# Reshaping a nanobody against a STAS domain

An arginine projects from a helix of the target, a STAS domain-containing protein from Oceanospirillaceae, beside a stretch of mostly nonpolar helical surface. This site was the footprint of a 114-residue nanobody (VHH), which a script altered in successive trials. Each variant was compared with the baseline, meaning the best design so far. All structures and outcomes here were computed, and no binding was measured.

Target sequence: MSVPTLTADGSNRALLRGDLTLATVTPLARRGCCLISAAEDSWTVDMSGVEQVSSAAVALLLNWYRYCQQRELTLSIVAMPERLRPILAISDLQPLFEPLLTPSQ

Starting nanobody: QVQLVESGGGLVQAGGSLRLSCAASGSISGIIVEGWYRQAPGKQRELVAAIFLGGIILYADSVKGRFTLSRDNAKNTVYLQMNSLKPEDTAVYYCNVDTPDDYWGQGTQVTVSS

Computed backbone of the complex, before any changes:
Amino acid sequence: MSVPTLTADGSNRALLRGDLTLATVTPLARRGCCLISAAEDSWTVDMSGVEQVSSAAVALLLNWYRYCQQRELTLSIVAMPERLRPILAISDLQPLFEPLLTPSQ
Amino acid sequence: QVQLVESGGGLVQAGGSLRLSCAASGSISGIIVEGWYRQAPGKQRELVAAIFLGGIILYADSVKGRFTLSRDNAKNTVYLQMNSLKPEDTAVYYCNVDTPDDYWGQGTQVTVSS
């Protein structure tokens, strides 16, 4: 089990790594909200280092989306794992997230 | 200054139900996540159920289908309805509200006898 991290990569960008499970997402939610509070105009989370995902990852991303929305910031998501797409679809969240996504290479 | 007050714990036979309540003594702003953790003797504290900003509720696999988390906004209170209780659910249950200033309740004992 990889210990997850969310690491600032500039003032408007962060790198998310590791496993996104129930046990790991609440500290990440808080960490991301702290980084978003310091951002201007937009905040980008790069998910290229994410390993395991579950519905907990969707809760995390929606949490950050709402937090950005409250601060009039634009959330962007880079390299979202394809494994999350079915979970978004089941939750009726796919239309909300599709405009926020940037593909990995 | 703001305190979380837990209630509803106690002793119950297996198969029974309890409802835990967590009331805040005042307003808390900036809530990111709120919910319940538990800690059994000799084990690490684990998340039981949580409501995330955005409205998604997550449950530990061990309690899914048996526990229900809900919030009464008018009373500023979070509830954990615990049905079909098992001896393995025996623990101290802690209410948590995660903001920049992390808030925890004092803990309430739940004991499930066989």
């Amino acid at each position: 089990m990889s210990v997850p991290t969310l690491t600032a990569d500039g003032s408007n960008r962060a790198l998310l790594r590791g496993d996104l499970t129930l046990a790991t997402v609440t500290p990440l939610a808080r960490r991301g909200c702290c980084l978003i509070s310091a951002a201007e105009d937009s905040w980008t989370v790069d998910m290229s280092g994410v390993e395991q995902v579950s519905s907990a990852a969707v809760a995390l991303l929606l949490n950050w989306y709402r937090y950005c929305q409250q601060r009039e910031l634009t959330l962007s998501i880079v390299a979202m794992p394809e494994r999350l797409r079915p979970i978004l679809a089941i939750s009726d969240l796919q239309p909300l997230f599709e405009p926020l996504l940037t593909p990995s290479q | 200054q703001v305190q979380l007050v837990e209630s509803g714990g106690g002793l119950v036979q297996a198969g029974g139900s309890l409802r835990l309540s967590c009331a805040a003594s005042g307003s808390i702003s900036g809530i990111i996540v709120e919910g319940w953790y538990r800690q059994a003797p000799g084990k690490q504290r684990e998340l039981v159920a949580a409501i995330f900003l955005g409205g998604i509720i997550l449950y530990a696999d061990s309690v899914k289908g048996r526990f229900t988390l809900s919030r009464d906004n008018a009373k500023n209170t979070v509830y954990l309805q615990m049905n079909s209780l098992k001896p393995e659910d025996t623990a101290v249950y802690y209410c948590n509200v995660d903001t920049p200033d992390d808030y925890w309740g004092q803990g309430t004992q739940v004991t499930v006898s066989s």

Residues are numbered sequentially along each chain, without an antibody numbering scheme, and substitutions always refer to the binder.

At the start, the binder's CDR3 met that arginine, target R30, through D98 and the backbone of T99 and P100. CDR1 contributed I32, while CDR2 laid F52, L53, I56 and L58 across the helices. From the framework, Y37 hydrogen-bonded to target T26, and L47 rested on target L22.

## Trial 1: V33W

The predicted effect of V33W was strongly negative. The CDR1 valine had only grazed target T26, A29 and N63, and with tryptophan the complex could not be modelled reliably. Light contact can suggest room to grow, but the indole ring was probably too bulky for this space.

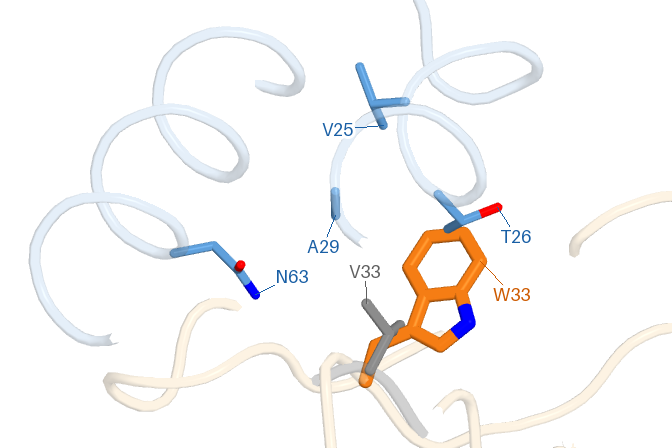
V33W laid onto the earlier design's pose near target V25, T26, A29 and N63, with the old side chain gray, the new one orange and target residues blue. Each close-up shows one of several predicted models, with close polar atoms joined by dashes; only those that persist from model to model count as bonds in the text.

## Trial 2: G54S+D102I

Together, G54S+D102I had a large negative predicted effect. Binder G54 had brushed target L62 and R66, and binder D102 had brushed target R30, but the variant found no dependable binding position. Serine restricts a backbone that glycine leaves flexible, and isoleucine removes a negative charge near an arginine. Either could have been responsible.

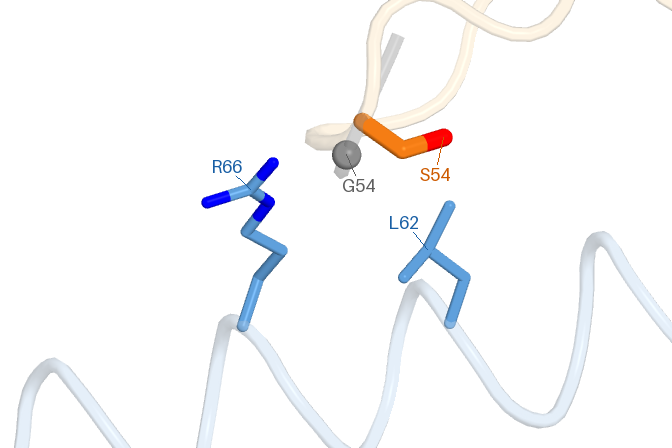
G54S beside target L62 and R66.

## Trial 3: L53F

L53F was predicted to have a sharply negative effect. The CDR2 leucine had lain against target N63, R66 and Y67, whereas the phenylalanine variant had no trustworthy placement. Both side chains are hydrophobic, so the rigid ring's size or shape was the likelier problem.

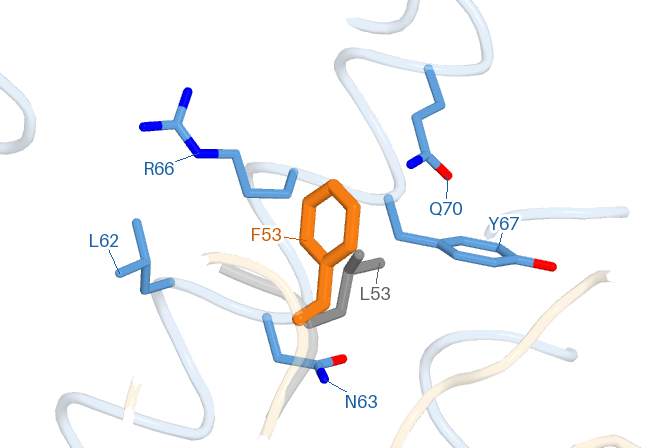
L53F superimposed on the earlier pose, with target L62, N63, R66, Y67 and Q70.

## Trial 4: L58I

For L58I, the predicted effect was heavily negative. Binder L58 had nestled against target L22, A56 and A59, and its replacement left the binding arrangement uncertain. Isoleucine has the same volume but branches closer to the backbone, which may fit this nonpolar patch less well.

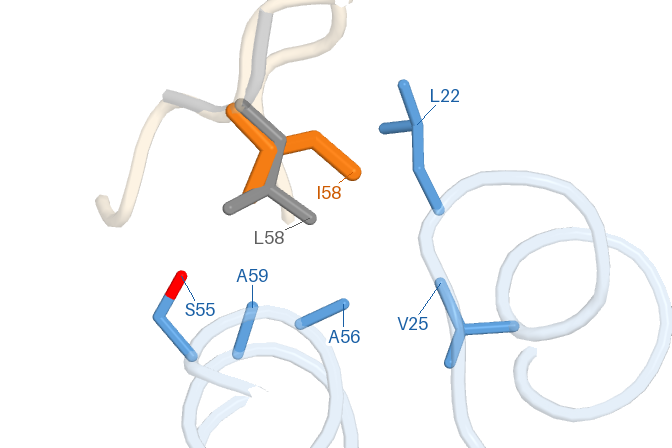
L58I among target L22, V25, S55, A56 and A59.

## Trial 5: D98A

D98A had a positive predicted effect and was carried forward. The CDR3 aspartate had pressed against target R30 and formed a salt bridge with it. Alanine made only glancing contact, while binder D102 now packed against the arginine.

A salt bridge is not automatically a net gain, because charged groups must shed water to pair. The smaller residue may have spared that cost or let the loop settle differently around target R30.

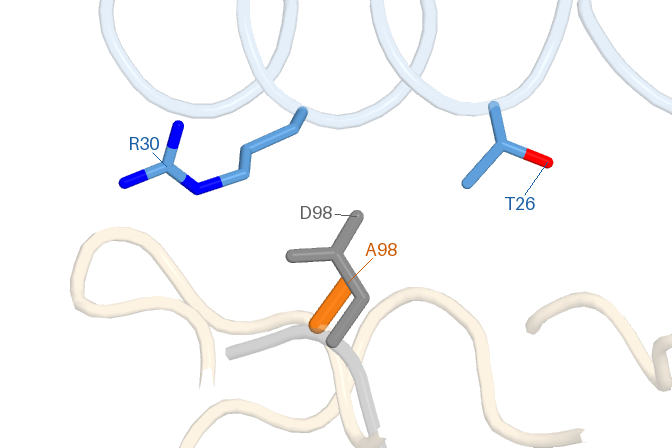
D98A near target T26 and R30.

## Trial 6: I32Y

With I32Y, the predicted effect was strongly negative. Like the isoleucine, the tyrosine lay against target A29, R30 and C33 and kept a backbone hydrogen bond to target N63. Elsewhere, binder F52 lost contact with target T26. The ring may have shifted the fit, but so small a change in contacts does not explain so large a drop.

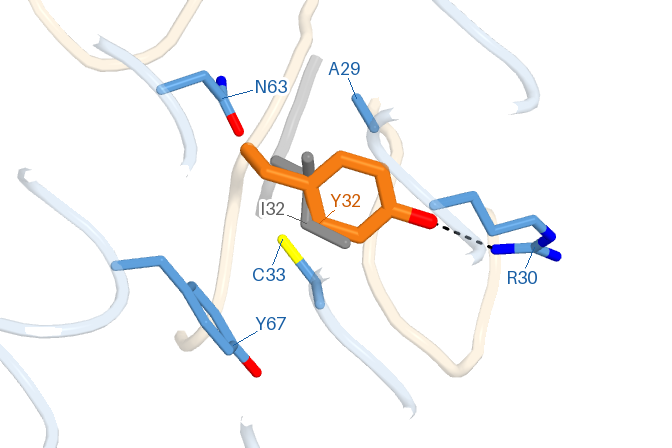
I32Y with target A29, R30, C33, N63 and Y67.

## Trial 7: I56G

Introducing I56G produced a large negative predicted effect. Binder I56 had covered target V58, A59 and L62, and without it no convincing complex emerged. Glycine offers no side chain to bury against this hydrophobic patch, and it may also have loosened CDR2.

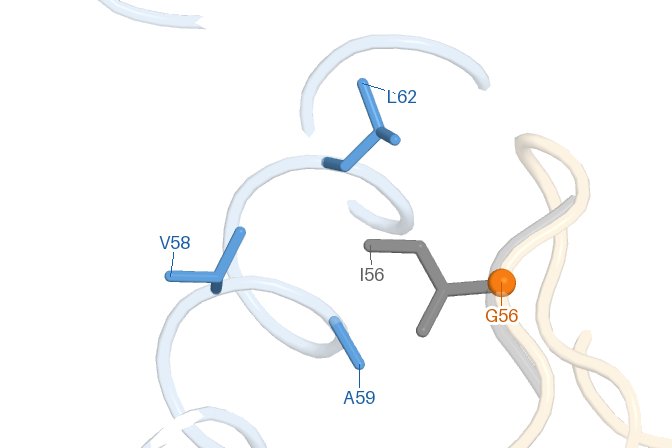
I56G placed on the earlier pose beside target V58, A59 and L62.

## Trial 8: I32L

The predicted effect of I32L was negative. Leucine kept the contacts with target R30 and C33 and the backbone hydrogen bond to target N63, but traded target A29 for Y67. Binder F52 again left target T26, and binder P100 lost its backbone hydrogen bond to target R30. Since tyrosine also fared worse, isoleucine's particular shape may help seat the neighboring loops.

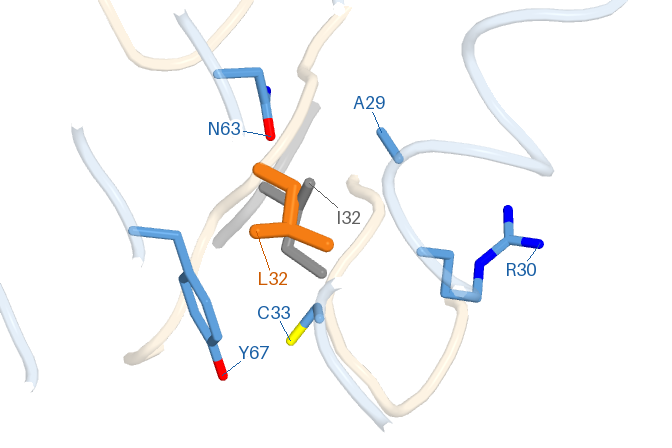
I32L alongside target A29, R30, C33, N63 and Y67.

## Trial 9: G30N+D102E

G30N+D102E gave a positive predicted effect, and both substitutions joined D98A in the baseline. Binder position 30 had no persistent target contact as either glycine or asparagine. At binder position 102, glutamate lay against target R30 as aspartate had.

Glutamate carries the same charge with a longer reach, which could suit the arginine, while asparagine might influence the shape of CDR1. The contacts do not reveal which mattered.

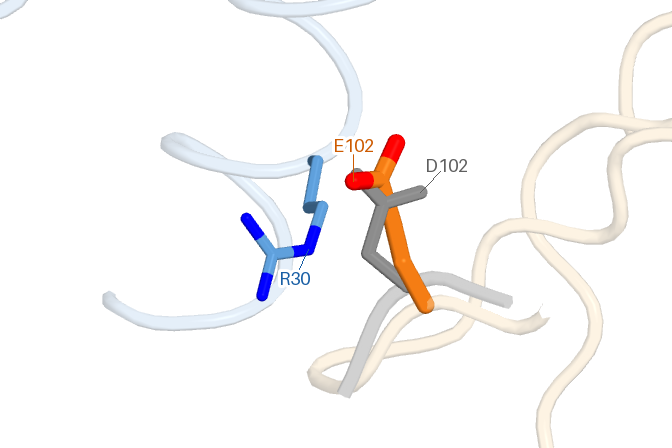
D102E next to target R30.

## Trial 10: G54Y+E102W

The predicted effect was severely negative for G54Y+E102W, which left the baseline in place. Binder G54 had lightly touched target L62 and R66, and binder E102 had rested on target R30. With aromatic rings at both positions, the nanobody could not be placed with confidence. As in trial 2, the glycine and the acid disappeared together, so their roles could not be separated.

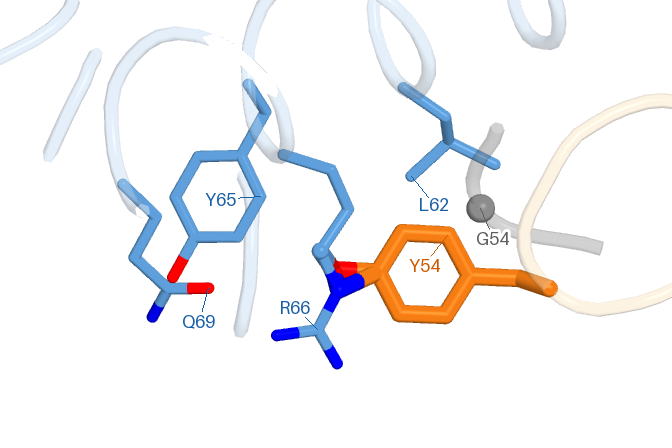
G54Y near target L62, Y65, R66 and Q69.

## Trial 11: V33W

On the updated baseline, V33W had a negative predicted effect. Valine by now packed against target T26. Tryptophan kept that contact and added target A29, while binder Y37 regained its hydrogen bond to target T26. The setback was milder than in trial 1, but extra contacts still did not make a better design, perhaps because accommodating the ring introduced strain.

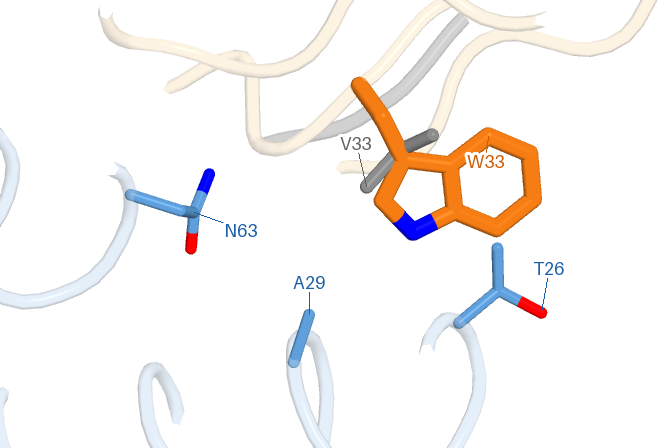
V33W with target T26, A29 and N63.

## Trial 12: N30M+L53H

Combining N30M+L53H made the predicted effect strongly negative, and no reliable binding geometry remained. Binder N30 had made no lasting target contact. Binder L53, however, had packed against target N63, R66 and Y67 and shared a backbone-to-backbone hydrogen bond with that asparagine. Replacing it with a polar ring is the more obvious suspect, though methionine may have contributed.

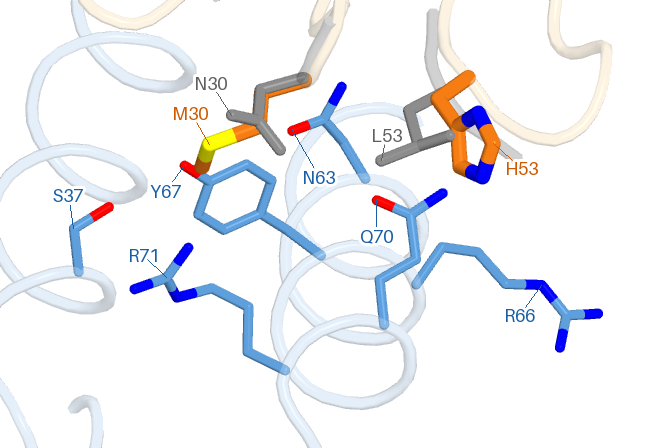
L53H and N30M overlaid on the earlier pose, with target S37, N63, R66, Y67, Q70 and R71.

## Trial 13: L53S

L53S carried a large negative predicted effect. Leucine's contacts with target N63, R66 and Y67 gave way to an uncertain complex. Although those target residues have polar tips, arginine's carbon chain and tyrosine's ring offer nonpolar surface, which serine was probably too small and polar to cover.

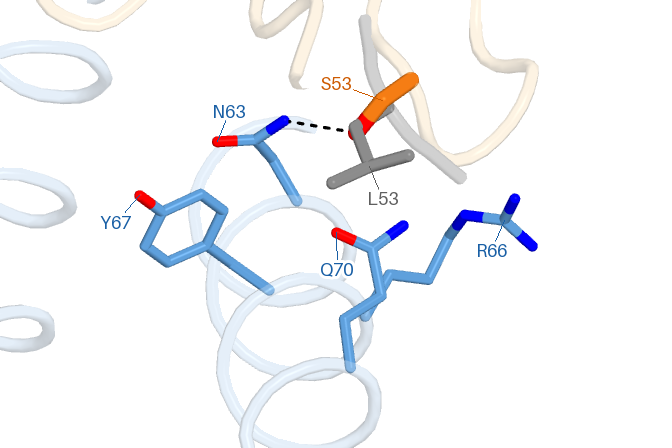
L53S facing target N63, R66, Y67 and Q70.

## Trial 14: N30D+F52D

For N30D+F52D, the predicted effect was deeply negative. Binder N30 had no stable contact to lose, but binder F52 had sat against target V25, A59 and N63. The variant yielded no credible placement. Putting a charge where an aromatic ring met largely nonpolar surface was plausibly costly, although this pair did not isolate that change.

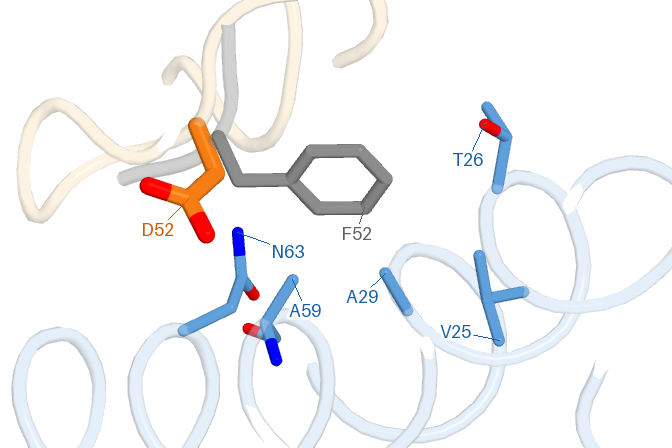
F52D mapped onto the earlier pose among target V25, T26, A29, A59 and N63.

## Trial 15: L53F

Tried on the newer baseline, L53F had a strongly negative predicted effect. This time the complex could be modelled. Phenylalanine kept a backbone hydrogen bond to target N63, but its packing shifted from target N63, R66 and Y67 to R66, Y67 and Q70.

Meanwhile, binder F52 lost target A59, binder I56 lost target V58, and binder E102 lost target R30. The ring seemed to fit at the expense of the wider interface. With serine also disfavored, this position appeared to need a medium-sized aliphatic side chain.

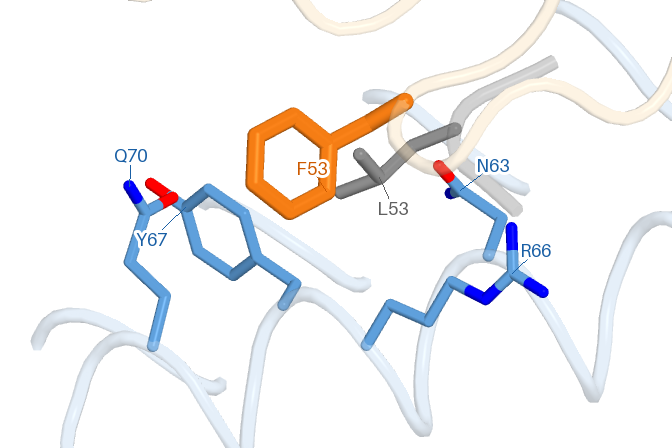
L53F against target N63, R66, Y67 and Q70.

## Trial 16: V33I

The predicted effect of V33I was positive, and the substitution was kept. Isoleucine packed against target T26 just as valine had, so no new partner explained the gain. It preserves valine's branching and adds a single carbon, which may have filled a small gap that tryptophan overfilled.

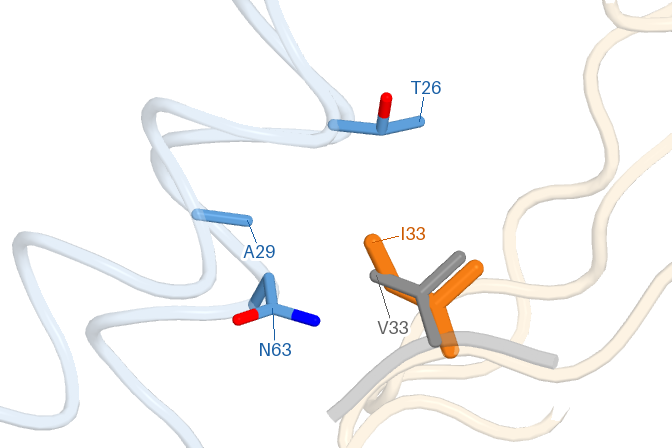
V33I beside target T26, A29 and N63.

## What this target wants from a binder

The best design combined G30N+V33I+D98A+D102E. It was predicted to be far better than the starting nanobody, with a confidently modelled interface.

Final nanobody: QVQLVESGGGLVQAGGSLRLSCAASGSISNIIIEGWYRQAPGKQRELVAAIFLGGIILYADSVKGRFTLSRDNAKNTVYLQMNSLKPEDTAVYYCNVATPDEYWGQGTQVTVSS

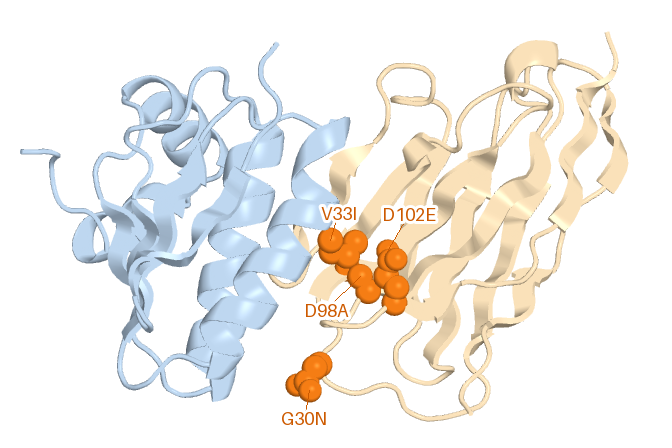
The whole final complex, with the target pale blue, the binder pale orange and side chains that differ from the start shown as orange spheres.

The predictions favor a closely fitted hydrophobic CDR2. Binder F52 covered target V25, T26, A59 and N63, and binder L53 met target N63, R66, Y67 and Q70. Binder I56 lay on target V58, A59 and L62, and binder L58 on target L22, A56 and A59. In CDR1, they favor isoleucine at both 32 and 33, the first against target R30, C33 and Y67 and the second against target T26. Framework Y37 and L47 retained their original contacts but were never varied.

Around target R30, the favored arrangement had a small alanine at binder position 98, backbone hydrogen bonds from binder T99 and P100, and a salt bridge from binder E102. That glutamate was only ever introduced together with binder N30, so its separate value remains unknown.

The predictions argue against aromatic rings at binder positions 32, 33 and 53, against shrinking 53 or 56, and even against swapping leucine and isoleucine at 32 or 58. Paired substitutions also suggest, less firmly, keeping glycine at 54, an acid at 102 and no charge at 52.